The binder, a nanobody, covers a patch of the crustacean anti-lipopolysaccharide factor where a largely nonpolar loop lies beside β-strands and the end of a helix. This surface offers both side chains to pack against and backbone groups for hydrogen bonding.

Target sequence: MMKAWVLMSVGVMIMMMVSPPDPCNAQGTEALITFIIDKLSGLWDHDEVSFMGHICRFSHSPSFYRWELYYKGKMWCPGWAPFSGNSKTKSRAGAIEHATRDFVKKALENKLITEEEASAWVSN

Starting binder: QWQLVESGGGLVQAGGSLRLSCTASGFTVGDHITGWYRQTAGNEREWVAFINTLGTTVYADSVKGRFTISRDNAKNTVYLQMNSLKPEDTAVYYCATEDYDGPDSDDQMGYWGQGTPVTVSS

Predicted structure:
């Protein structure tokens, strides 16, 4: 009993004394966003995807600026979100990835989705 | 022909309350995203709140906890209940509804009301 009590007390005090203030939520959120994008990348069917039970779409258009080809990307989810994810990249694959990332960031910032809901969706 | 008509604006003292109404005609309001926006002179429109087709509500940080958006499908009307009003809430308030297809670029709202002015005096 004394050994277990001493070990538990020391362990608890050490964790309390060493625990940083709030873990970096920005780092955890970026990791969550990356997991979401990775899962979505395997779910796109042409220009359409089911994201958290909602139908979302993607489109891109080429754009020329100073003799370079760029791709402008847009992701939107009718009836669900009043905003879109937007991108401008050097490749089509980058256009969808960055537009998806922009959409997911906006959805979290505007509280359309919670980190808990998104984490649950990613884990399924 | 789709129309949105706002009402309920006016003059109110700081700390007071107002309820804005947005009545839709020509379509069922519950089938589209509806949002409230506000604009002060010389500034761009600022979104305030929206309600989506699932009934999910989302608020700008500046109004969260003070404003409540709701929908009454029987009256084809969306409301903005504004409590604990501050002088900085003074603006013209607009309701808007989503266009069916994702709009070009930054503005997905295709149909707008005329606006209803709200003045909050100190």

All structures and binding effects here are computed, not measured. Numbering runs sequentially along each chain and follows no antibody scheme. Each step makes replacements in the reference, the best binder so far, and is judged against it.

## Step 1: Ile33 and Gly102

Proline in place of Ile33, with valine in place of Gly102, produces far looser predicted binding than the starting reference. Ile33, in the first binding loop (CDR1), rests against the target loop of Gly79, Trp80, Ala81 and Pro82, while Gly102, in CDR3, only grazes target Lys74. The variant cannot be placed reliably on the target. Proline may distort CDR1, but either replacement could be responsible.

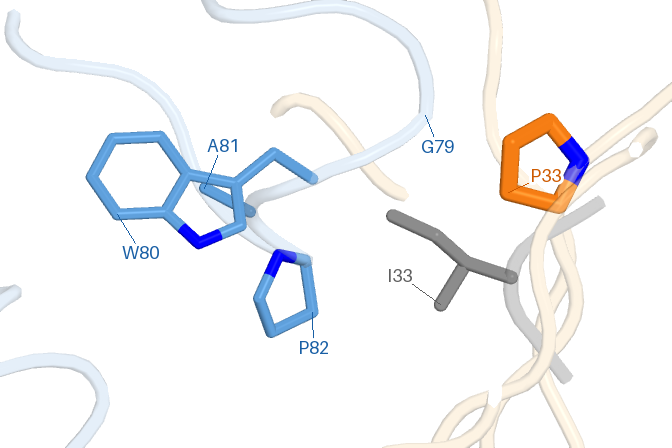
Proline (orange) in place of Ile33 (gray), beside target Gly79 to Pro82 (blue). Each close-up shows one of several predicted models, with close polar atoms joined by dashes; the text counts only contacts that most of the models share.

## Step 2: Pro103

With aspartate in place of Pro103, the modelled complex is about equally stable. Either residue at this CDR3 position merely brushes target Lys74, and the new negative charge forms no salt bridge. Binder Met109 gains contact with target Pro82, to no clear benefit.

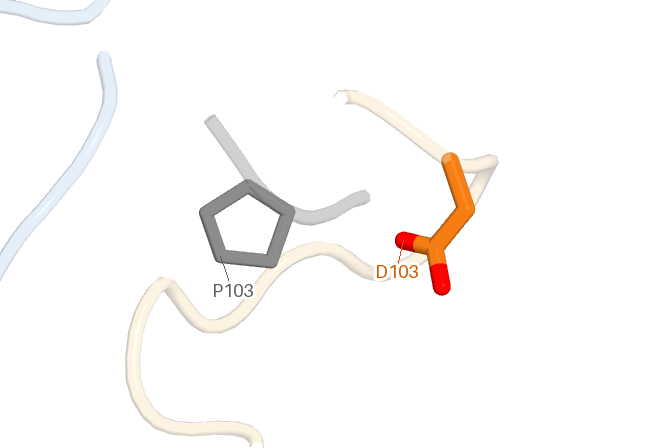
Aspartate in place of Pro103, with the old binder laid onto the new pose.

## Step 3: Ile33

The variant with tryptophan in place of Ile33 is predicted to bind about as strongly as the reference. The indole still meets target Gly79, Ala81 and Pro82, trading contact with Trp80 for a hydrogen bond to the Ala81 backbone. A large side chain can apparently fit here, though without advantage, and isoleucine stays.

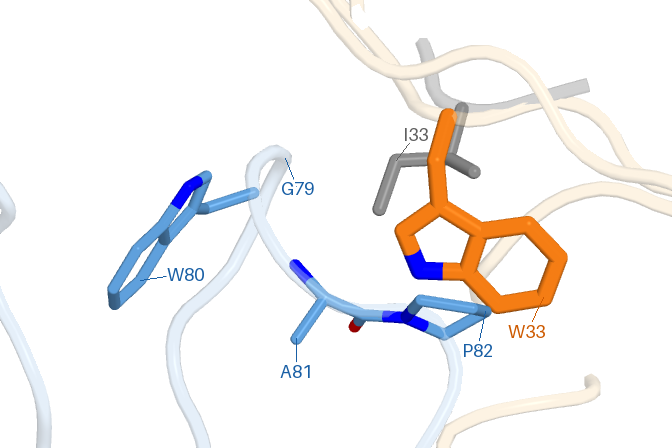
Tryptophan in place of Ile33, beside target Gly79 to Pro82.

## Step 4: Ile33 and Gln108

Tyrosine in place of Ile33, with leucine in place of Gln108, greatly reduces predicted affinity. In the reference both residues touch target Pro82, and Gln108, in CDR3, also reaches target Phe83. No dependable pose emerges once both are changed, and this step cannot separate their effects.

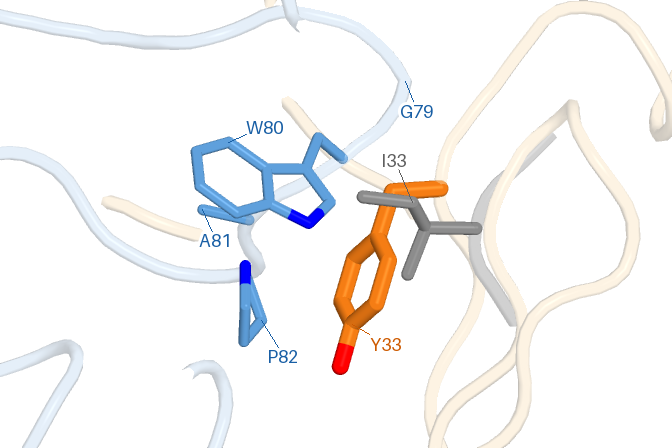
Tyrosine in place of Ile33, beside target Gly79 to Pro82.

## Step 5: Ile33

The variant with asparagine in place of Ile33 is expected to bind far less strongly. Isoleucine's fit against the target loop gives way to an uncertain placement of the binder. Asparagine is similar in size, so its polar amide is the likely problem on this nonpolar surface.

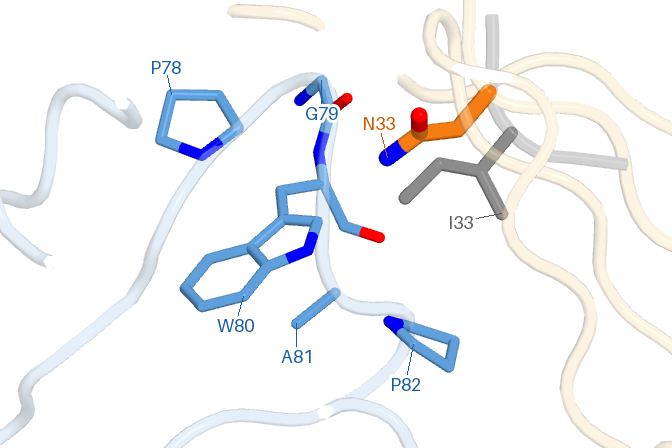
Asparagine in place of Ile33, beside target Pro78 to Pro82.

## Step 6: Val58

Leucine in place of Val58 produces tighter predicted binding than the reference. At this CDR2 position valine touches target Asn110 and Leu112. Leucine, one carbon longer, keeps both and also reaches target Pro82, plausibly filling nonpolar space between the helix end and the loop. This variant becomes the reference.

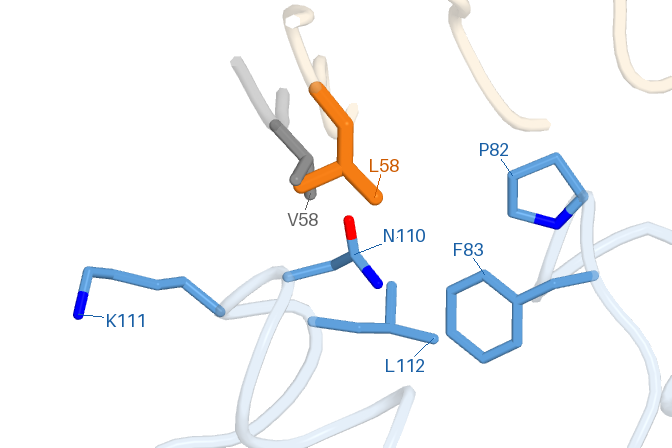
Leucine in place of Val58, near target Pro82, Asn110 and Leu112.

## Step 7: Glu98

With threonine in place of Glu98, the modelled complex is less stable. The CDR3 glutamate lies against target Pro78 and hydrogen-bonds to the backbone of target Gly79. Threonine, probably too short to span the gap, makes no lasting contact. A new contact between binder Leu58 and target Lys111 does not compensate.

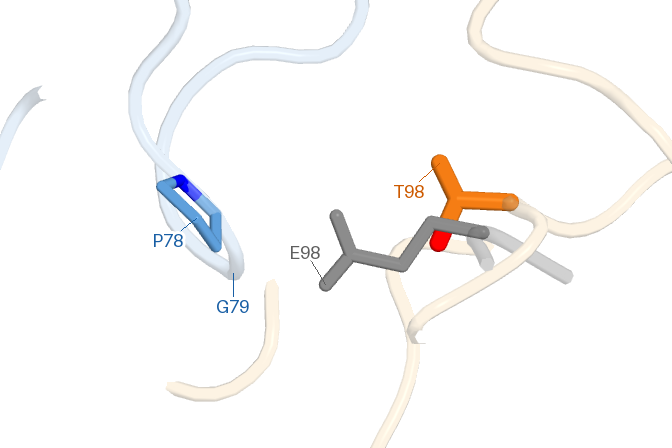
Threonine in place of Glu98, near target Pro78 and Gly79.

## Step 8: Ile33 and Leu58

The variant with tyrosine in place of Ile33 and lysine in place of Leu58 is predicted to bind far less strongly than the reference. The old side chains cover the target loop, Asn110 and Leu112, whereas the variant finds no convincing pose. A positive charge near target Lys111 could be unfavorable, but the tyrosine may suffice to explain the loss.

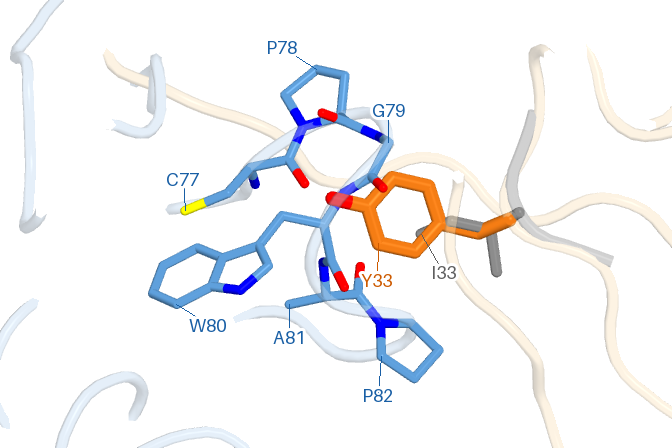
Tyrosine in place of Ile33, laid onto the earlier design's pose beside target Cys77 to Pro82.

## Step 9: Ile33

Glutamate in place of Ile33 sharply reduces predicted affinity. The binder no longer has a reliable position on the target. The stretch that isoleucine covers, target Gly79 to Pro82, offers no positive charge, so burying a carboxylate there is probably costly.

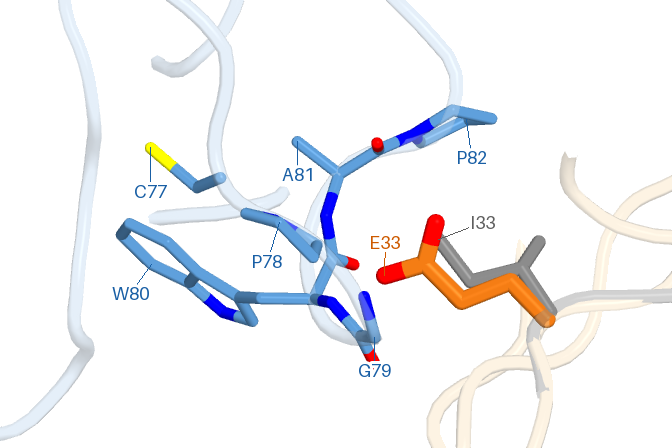
Glutamate in place of Ile33, laid onto the earlier design's pose beside target Cys77 to Pro82.

## Step 10: Ile33 and Thr53

The variant with valine in place of Ile33 and serine in place of Thr53 is expected to bind about as strongly. Valine touches the same loop residues as isoleucine, and serine, in CDR2, preserves threonine's packing and hydrogen bonds with target Gly79. Each sheds a carbon while keeping its chemical character. Elsewhere, binder Leu58 loses contact with target Leu112. The reference is unchanged.

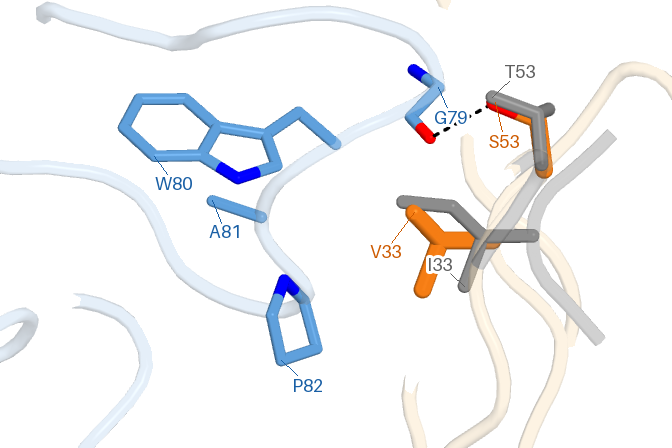
Valine in place of Ile33 and serine in place of Thr53, beside target Gly79 to Pro82.

## Step 11: Phe50 and Gln108

Isoleucine in place of Phe50, with aspartate in place of Gln108, produces looser predicted binding. Isoleucine, in CDR2, retains phenylalanine's contact with target Pro82, but the short, charged aspartate loses glutamine's hold on that proline. Binder Glu98 also slips off target Pro78. The contacts point toward the aspartate, although losing the aromatic ring may matter too.

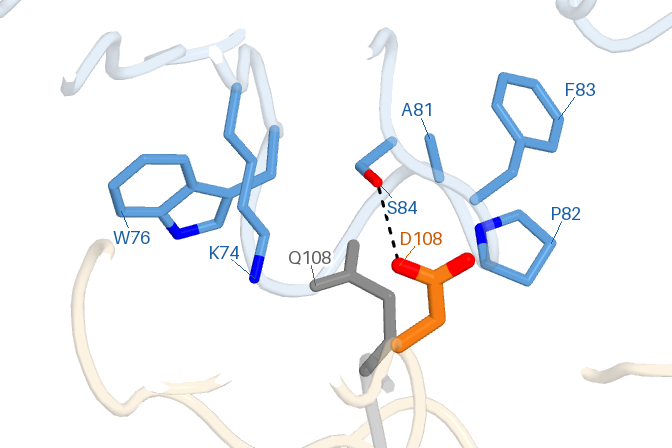
Aspartate in place of Gln108, near target Trp76, Pro82 and Phe83.

## Step 12: Leu54 and Gln108

With isoleucine in place of Leu54 and valine in place of Gln108, the modelled complex is about equally stable. In CDR2, leucine skims target His54 and Trp80, and isoleucine only the histidine. Valine keeps the contact with target Pro82 and adds Phe83. Binder Tyr100 gains a backbone hydrogen bond to target Trp76, and binder Pro103 settles against target Lys74 and Trp76. These additions bring no clear gain, and neither replacement is kept.

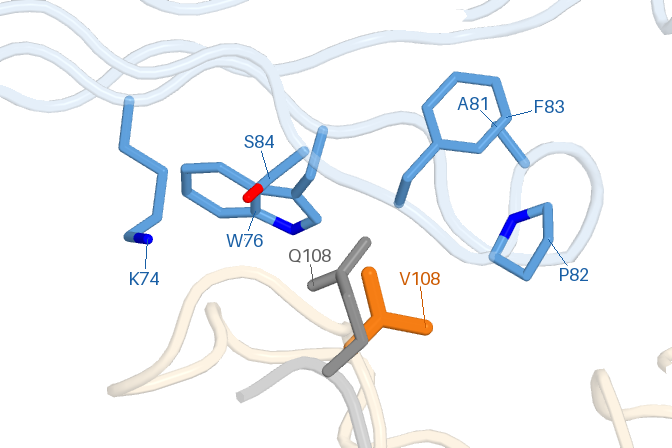
Valine in place of Gln108, near target Trp76, Pro82 and Phe83.

## Step 13: Leu54

The variant with phenylalanine in place of Leu54 is predicted to bind about as strongly as the reference. The ring lies against target His54 and Trp80, which leucine hardly reaches. Closer packing at this apparently peripheral position seems to count for little.

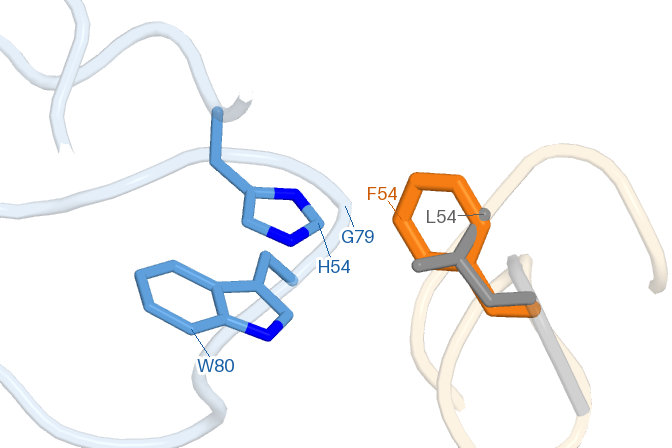
Phenylalanine in place of binder Leu54, near target His54, Gly79 and Trp80.

## Step 14: Ser105

Arginine in place of Ser105 is roughly neutral for predicted affinity. Before and after, this CDR3 residue hydrogen-bonds to target Lys74 through its own backbone, which may explain why such a different side chain is tolerated.

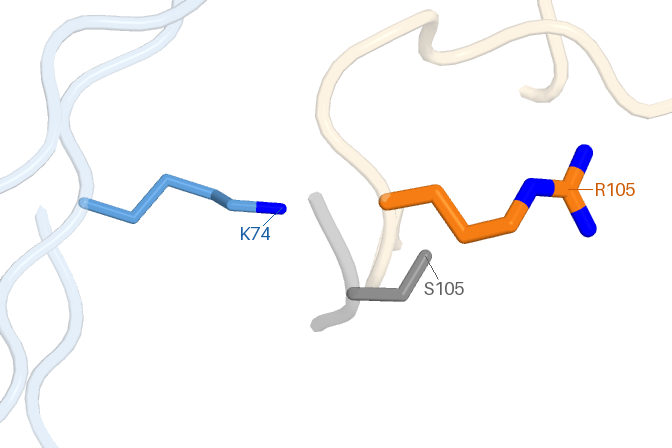
Arginine in place of Ser105, near target Lys74.

## Step 15: Ile33

The variant with tyrosine in place of Ile33 is expected to bind far less strongly. Where isoleucine sits against the target loop, tyrosine yields no trustworthy pose. It is therefore damaging on its own and could account for steps 4 and 8. Bulk is an incomplete explanation, since tryptophan is tolerated; the ring's shape or its hydroxyl may fit poorly.

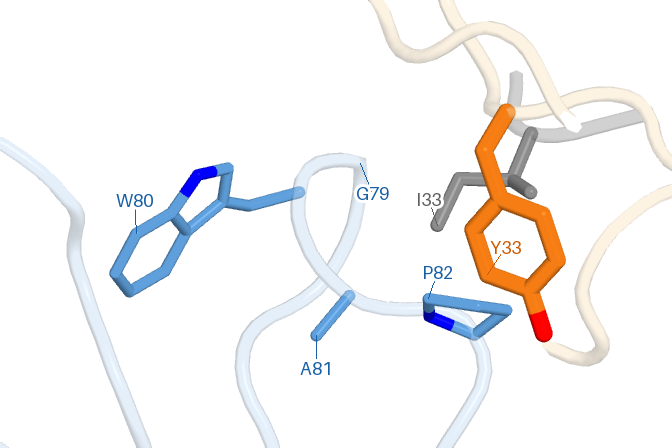
Tyrosine in place of Ile33, beside target Gly79 to Pro82.

## Step 16: Asp106

Glutamate in place of Asp106 produces roughly equivalent predicted binding. The CDR3 aspartate has only glancing contact with target Ser84 and Asn86, and the longer glutamate has no persistent partner, so there seems to be little to lose.

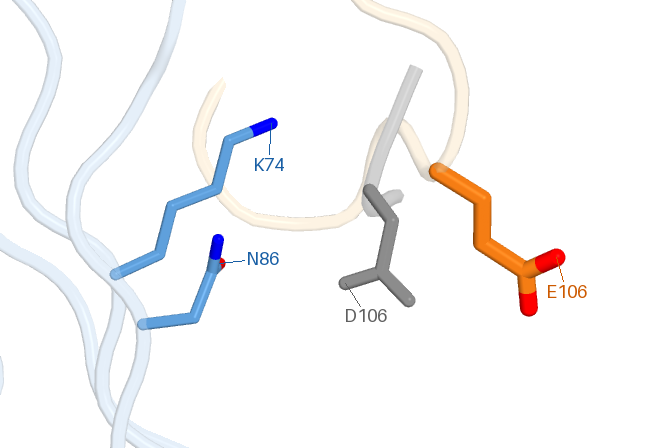
Glutamate in place of Asp106, near target Lys74 and Asn86.

## Step 17: Tyr100 and Gly102

With proline in place of Tyr100 and asparagine in place of Gly102, the modelled complex is more stable. Tyrosine has no regular contact, whereas proline rests on target Pro78 and its backbone hydrogen-bonds to target Trp76. Glycine only grazes Trp76, whereas asparagine's backbone bonds to target Lys74. Binder Pro103 also comes to lie against Trp76.

Both replacements restrict backbone freedom and may hold CDR3 in a shape that suits the target strand, though their shares cannot be separated. Both enter the reference.

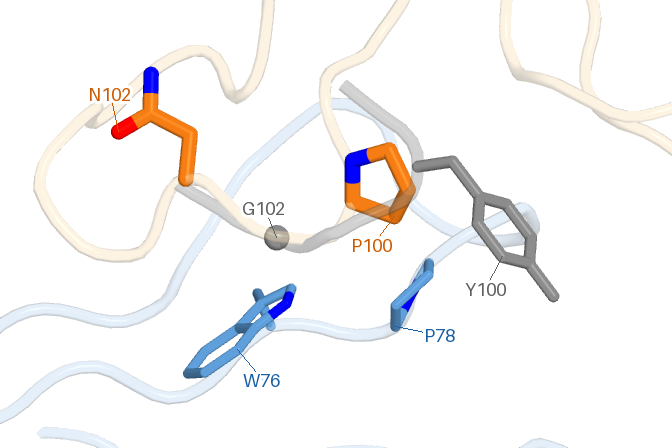
Proline in place of Tyr100 and asparagine in place of Gly102, near target Trp76 and Pro78.

## Step 18: Ile33

Valine in place of Ile33 enhances predicted affinity. Its own contacts, target Gly79 to Pro82, match isoleucine's and do not explain the gain. In CDR3, however, the backbones of binder Asp106 and Asp107 now hydrogen-bond to target Asn86 and Lys74, respectively.

The smaller side chain may let the altered CDR3 sit closer. That would fit step 10, where valine brings no gain with the earlier CDR3, although the accompanying serine clouds the comparison. Valine is kept.

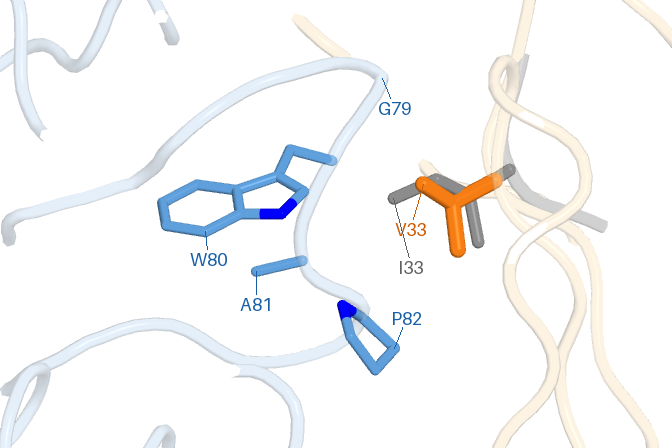
Valine in place of Ile33, beside target Gly79 to Pro82.

## What the target wants

The best design overall carries Val33, Leu58, Pro100 and Asn102, and is predicted to bind far more strongly than the start.

Final binder: QWQLVESGGGLVQAGGSLRLSCTASGFTVGDHVTGWYRQTAGNEREWVAFINTLGTTLYADSVKGRFTISRDNAKNTVYLQMNSLKPEDTAVYYCATEDPDNPDSDDQMGYWGQGTPVTVSS

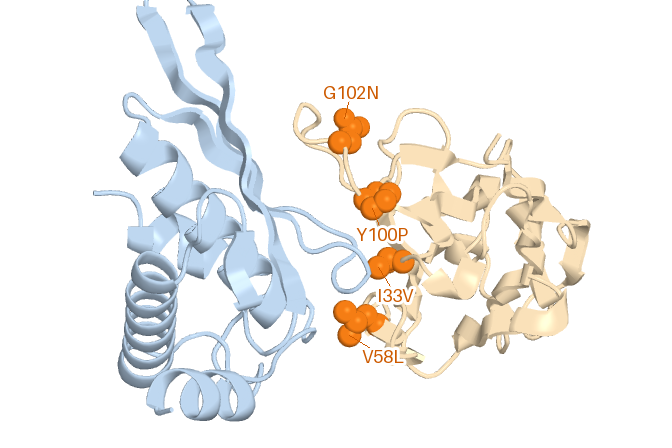
The final complex, with the target pale blue, the binder pale orange and the side chains that differ from the start as orange spheres.

The predictions favor a binder that surrounds the target loop from Pro78 to Phe83 with nonpolar packing while hydrogen-bonding to its backbone. Binder position 33 is the most sensitive of those tested and does best with a compact, branched hydrophobic residue. Leucine suits position 58, against target Leu112, while binder Phe50, Gln108 and Met109 gather around target Pro82. Binder Asn52, Thr53 and Glu98 supply the hydrogen bonds to the loop, with glutamate's reach apparently useful.

Along the target strands at Lys74, Trp76, Ser84 and Asn86, CDR3 binds largely through its backbone. Here the predictions favor Pro100 with Asn102, probably for the shape they give it, and are indifferent to the charged replacements tried at 103, 105 and 106.

They argue against asparagine, glutamate or tyrosine at binder position 33 and against threonine at 98. Proline at 33, lysine at 58 and aspartate at 108 also deserve caution, although each is tested only alongside another replacement.